The target is a peptidase M15A C-terminal domain-containing protein, modelled with this sequence: MKYFSTFEFDSPDSPGSGMKMDLGFLKMLDKAREVADIPFVITSGYRTPQYNDRVGGVDGSAHTRGFAADIACRDSVSRYNIIKSLQVAGFTRIGIASTFIHVDNDPDKPQEVIWVY

The starting design is a 78-residue minibinder: DAKKLAVQQSIALHDLRAKLTDEILEAREKKSPKYAEALEKFKVETQKMLDNMTDPSVKEMNQMRVNKMVSWFEEMGQ

A model of the two together, with the target as the first chain:
Amino acid sequence: MKYFSTFEFDSPDSPGSGMKMDLGFLKMLDKAREVADIPFVITSGYRTPQYNDRVGGVDGSAHTRGFAADIACRDSVSRYNIIKSLQVAGFTRIGIASTFIHVDNDPDKPQEVIWVY
Amino acid sequence: DAKKLAVQQSIALHDLRAKLTDEILEAREKKSPKYAEALEKFKVETQKMLDNMTDPSVKEMNQMRVNKMVSWFEEMGQ
Repeated sequence: MKYFSTFEFDSPDSPGSGMKMDLGFLKMLDKAREVADIPFVITSGYRTPQYNDRVGGVDGSAHTRGFAADIACRDSVSRYNIIKSLQVAGFTRIGIASTFIHVDNDPDKPQEVIWVY
Repeated sequence: DAKKLAVQQSIALHDLRAKLTDEILEAREKKSPKYAEALEKFKVETQKMLDNMTDPSVKEMNQMRVNKMVSWFEEMGQ
């Protein structure tokens, strides 16, 4: 990967756990980062089931299988750029929050969706 | 035990990074002259927690992540 190291995706209760991220997901995210040409600050990556439960994540969250990341984002210009770049990289599952963008490539979930929190 | 403490410290740092990241990005969104102040607060407060971490490998991994975040925020502020 050109832009990311796996430690950026660690579940905070399990340092080193970013090694459990799906490599296909990381390759796609790396491409999105290159297209966007702005830093992606990862606020959530891999989550252990225990940590996922602690933060109120749903059972079966893509984060617990290493298919997801949350990218810090507050301003409209960055939001547009990140979403566009994620789509160019091939992502078809994007969640929009006021302070972050969730992206995943979880094959077990509905495809071609954008949702808001 | 020692493992529980290290986990608690790592989670606490994660929460602090999230809070301070939001403050930095809010300052950037508002084009506030306090962007540099928010970034300095991020550096100082996260380093204070890192210096108190008890497990060397947890400390090193978290230090690498903080260092990378600082580098990105410095780039964003230019």

The site is made largely of target loops. Binder helix 1 runs from the target's P12 and D13 to its A72, R74 and D75, while binder helix 3 covers the target's F7, E8, P39 and V41. All structures here are computed, so every effect on binding is a prediction rather than a measurement. Each round makes one replacement in the parent sequence, the best design so far.

Round 1 changes H to F at position 14, and the design ranks lower. On binder helix 1, histidine rests against target P12 and hydrogen bonds to target Y51. Phenylalanine keeps the proline contact but has no ring nitrogen to make the bond, which probably explains the loss.

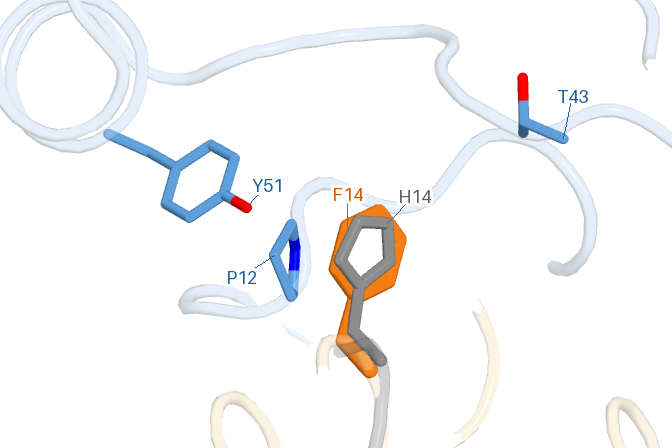
H to F at position 14 near target P12, T43 and Y51, with the old side chain gray, the new one orange and target residues blue. Dashes in these pictures mark polar contacts in a single prediction; the text counts only contacts that most of the models share.

Round 2, R to M at position 65, is predicted to be harmless. This helix 3 position still lies against target F7 and E8 but loses its hydrogen bonds to the backbone of target E8 and I42. Binder H14 also switches its bond from target Y51 to the T43 backbone. Without a gain, the parent sequence stays.

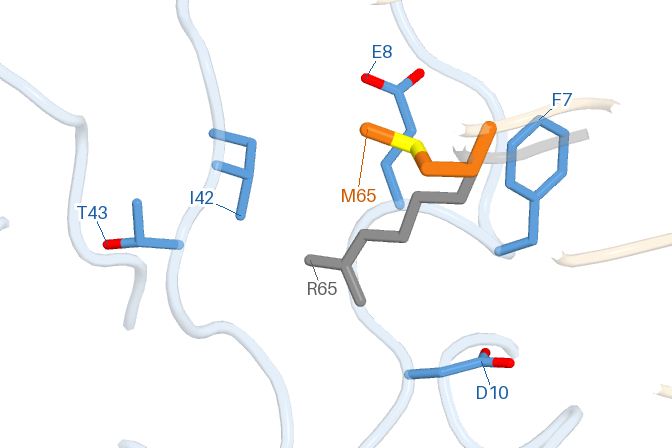
R to M at position 65, with target F7, E8 and I42.

In round 3, S to A at position 10, computed binding goes down. The serine hydroxyl on helix 1 bonds to the backbone of target P12, whereas alanine only grazes target P12 and P15. The missing bond is the likely cause, though binder M76 also leaves target P39.

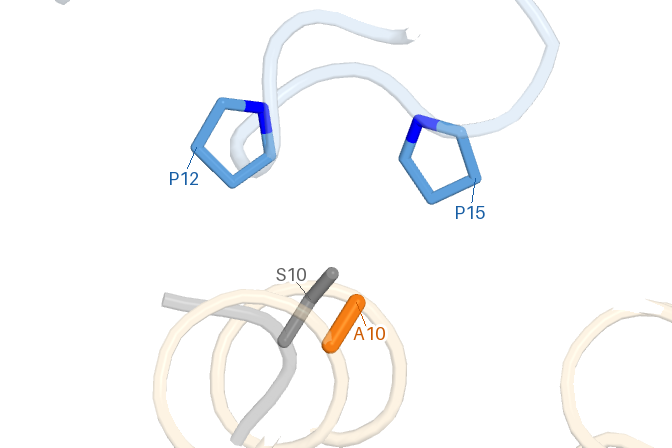
S to A at position 10, with target P12 and P15.

Round 4 tries L to I at position 25, and the result is expected to be a much weaker binder. Leucine on helix 1 nestles against target A72 and R74. Isoleucine hardly reaches A72, and binder E26 and E29 stop packing against R74. The two side chains are isomers, so shape appears to matter here.

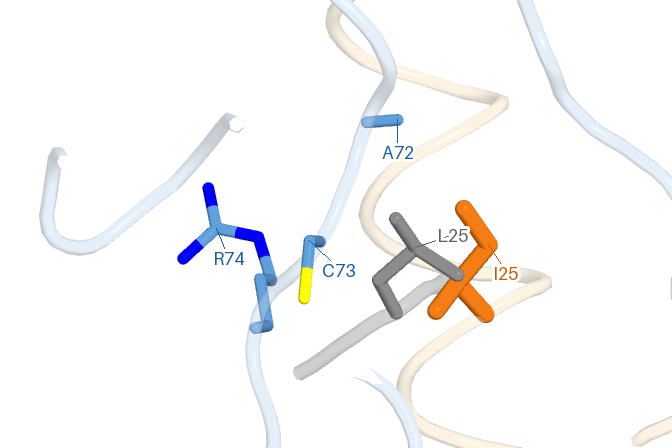
L to I at position 25, with target A72, C73 and R74.

With R to N at position 65, round 5 ranks about level with the parent sequence. Asparagine touches only target F7, binder H14 again trades target Y51 for the T43 backbone, and binder M76 loses target P39. Arginine's backbone bonds seem dispensable.

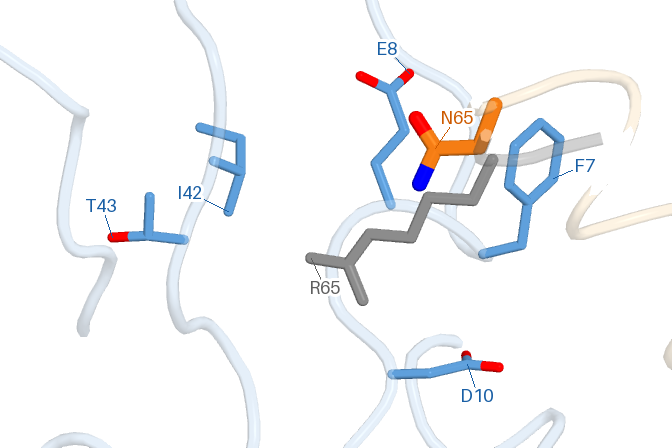
R to N at position 65, with target F7, E8 and I42.

Round 6, E to F at position 26, leaves computed binding about the same. Both side chains lean on target R74 from helix 1, which suggests that this contact needs no negative charge.

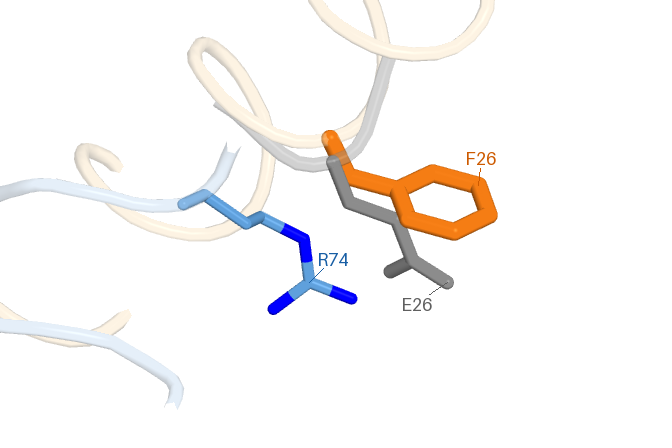
E to F at position 26, beside target R74.

Round 7 changes H to L at position 14 and underperforms badly in silico. Histidine engages target P12 and Y51, but with leucine the binder cannot be reliably placed, so its contacts are unknown. Like phenylalanine, leucine offers no side-chain hydrogen bond, consistent with a need for polarity here.

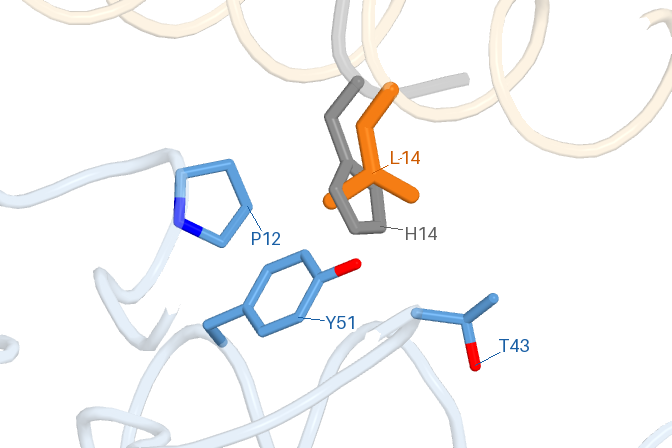
H to L at position 14, with target P12, T43 and Y51.

The replacement in round 8, E to H at position 26, is predicted to be neutral. Histidine keeps the packing against target R74 and adds a hydrogen bond to it. A new bond may bring little when it merely replaces bonds to water.

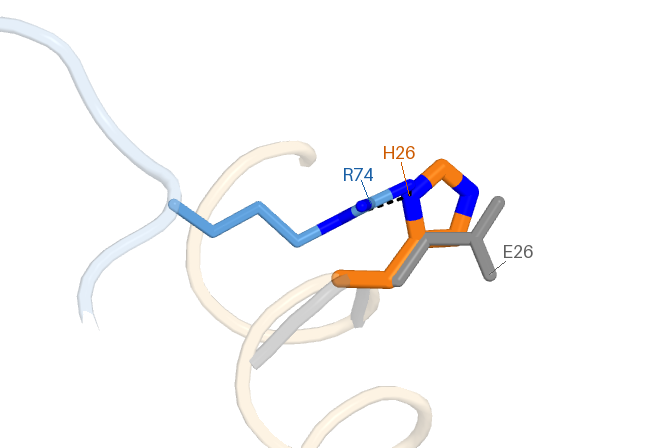
E to H at position 26, beside target R74.

Round 9 makes I to M at position 11, with no real change in rank. From helix 1, methionine keeps isoleucine's contacts with target P12, D13 and R54 and also reaches Y51, while binder M76 loses target P39. The longer reach brings no evident net benefit.

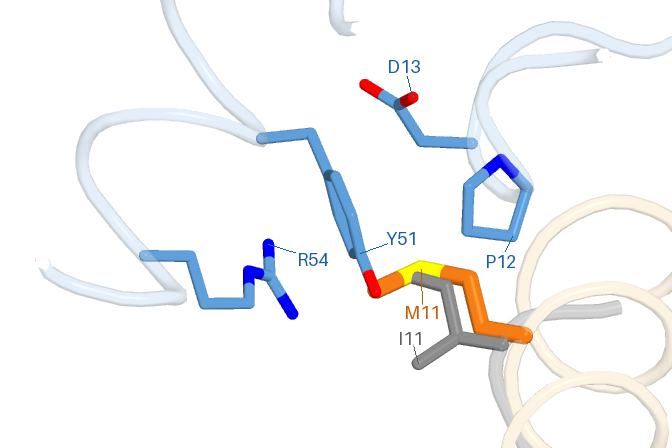
I to M at position 11, with target P12, D13, Y51 and R54.

Round 10, M to Y at position 64, performs like the parent sequence in silico. Either helix 3 side chain lies against target F7, and binder M76 again parts from target P39. An aromatic ring appears to offer no advantage here.

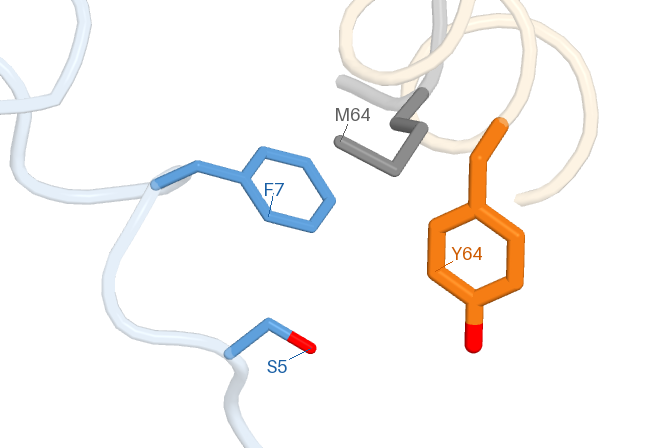
M to Y at position 64, with target S5 and F7.

Round 11 changes A to M at position 18, and computed binding goes up. Alanine on helix 1 makes no lasting contact, whereas methionine extends to target T43. Its long, flexible side chain probably fills unused space at the interface. M18 joins the parent sequence.

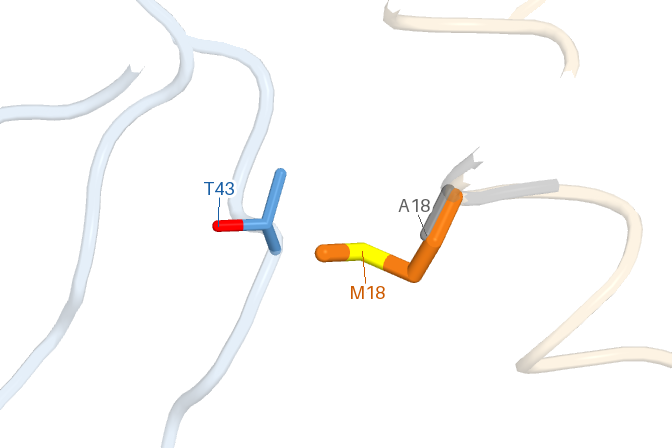
A to M at position 18, beside target T43.

In round 12, L to R at position 25 is predicted to be very harmful. Arginine keeps the contact with target A72 but loses target R74, whose like charge may repel it. Since uncharged isoleucine also fares poorly, the shared explanation is probably the loss of leucine's close fit.

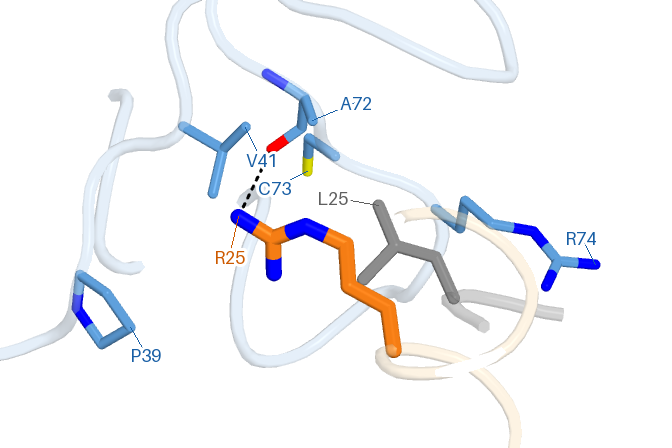
L to R at position 25, with target A72, C73 and R74.

Round 13 tries R to Y at position 28, giving what is expected to be a stronger binder. This helix 1 arginine bonds to target D75 and S78 in the starting design but only brushes them in the parent sequence. Tyrosine settles against D75, while binder L25 gains target C73 and binder M69 gains target V41, suggesting better seating overall. Y28 is carried forward.

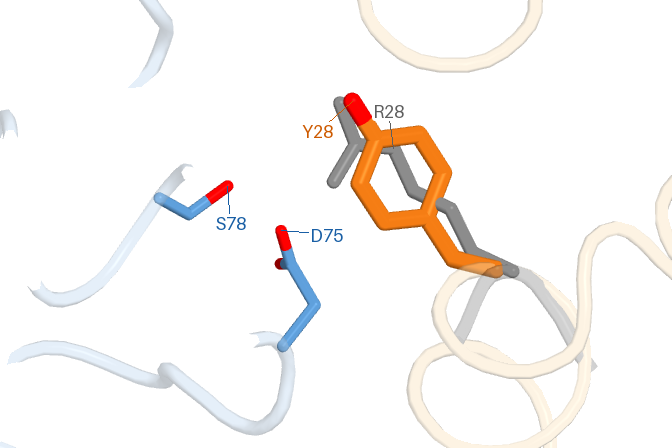
R to Y at position 28, with target D75 and S78.

Round 14, L to R at position 5, ranks about the same. Neither residue holds a contact with the target from this spot on helix 1. A salt bridge appears elsewhere, between binder E75 and target R33, without a predicted benefit.

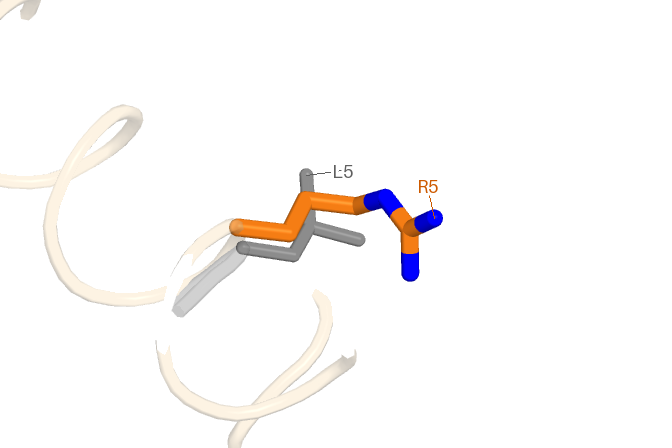
L to R at position 5, with no target residue near enough to draw.

In round 15, W to D at position 72 outperforms the parent sequence in silico. Like tryptophan, aspartate on helix 3 touches target P39 and V41, but it also puts a negative charge near target E8, normally a liability. Binder E75 gains the salt bridge to target R33, yet that bridge came without improvement in round 14. The contacts do not readily explain this result. D72 is kept.

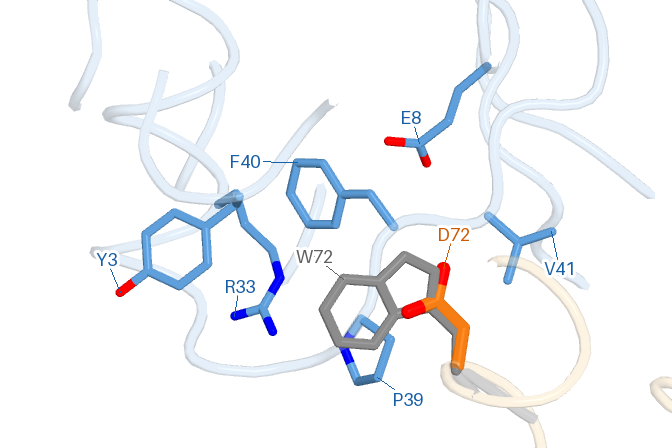
W to D at position 72, with target E8, R33, P39 and V41.

Round 16 changes R to K at position 65, and computed binding holds steady. Arginine now bonds to the backbone of target E8 and D10, lysine to that of E8 and I42, and both rest on E8. The position again looks tolerant.

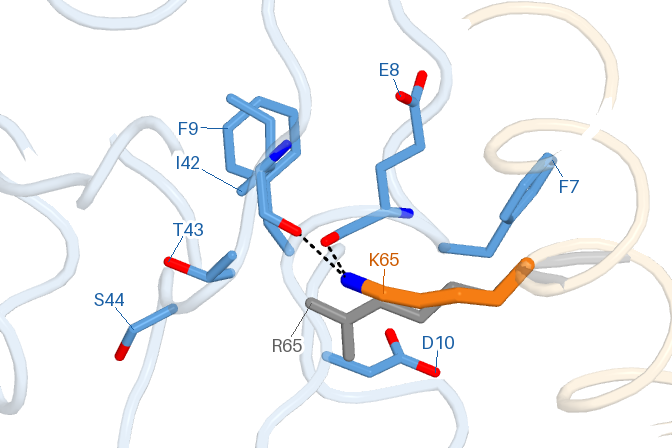
R to K at position 65, with target E8, D10 and I42.

Round 17, E to L at position 75, is predicted to make little difference. Leucine on helix 3 stays against target P39 but gives up the salt bridge to target R33, another sign that this bridge contributes little.

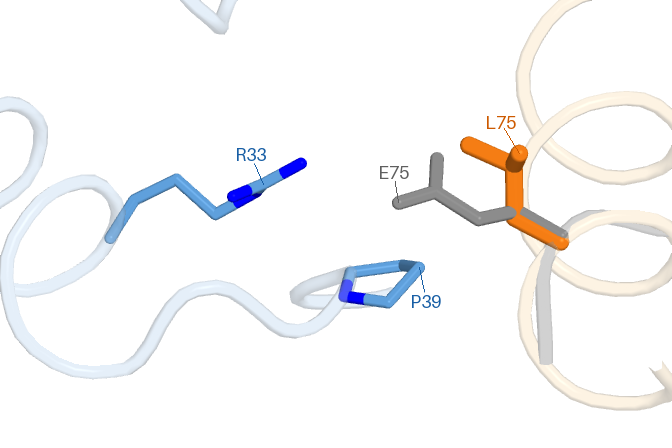
E to L at position 75, with target R33 and P39.

The best design combines A to M at position 18, R to Y at position 28 and W to D at position 72. It ranks far higher than the start, and its interface is modelled with confidence: DAKKLAVQQSIALHDLRMKLTDEILEAYEKKSPKYAEALEKFKVETQKMLDNMTDPSVKEMNQMRVNKMVSDFEEMGQ

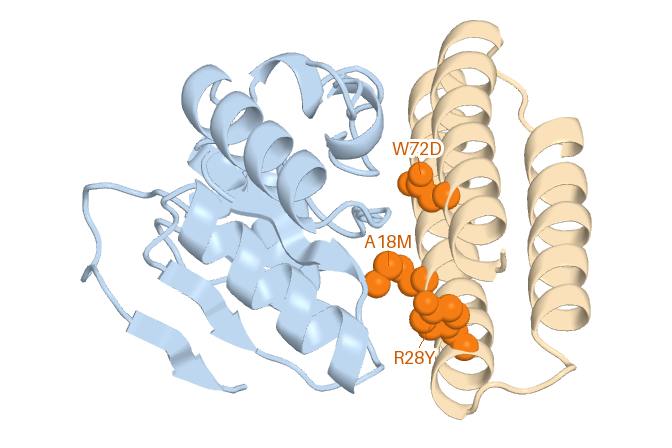
The final complex, with the target pale blue, the binder pale orange and the replaced side chains as orange spheres.

Against this target, the predictions favor a binder that keeps three residues on helix 1: S10 to hydrogen bond with the target's P12 backbone, H14 as a polar ring near target P12 and Y51, and L25 fitted against target A72 and R74. They also favor a long nonpolar side chain at position 18 to reach target T43, tyrosine at 28 against target D75, and, for unclear reasons, aspartate over tryptophan at 72.

Binder positions 5, 11, 26, 64, 65 and 75 accept the replacements tried, and an extra hydrogen bond or salt bridge does not by itself promise better computed binding. The changes to avoid, by these predictions, are removing the hydrogen-bonding groups at binder positions 10 and 14 and putting a beta-branched or positively charged residue at 25.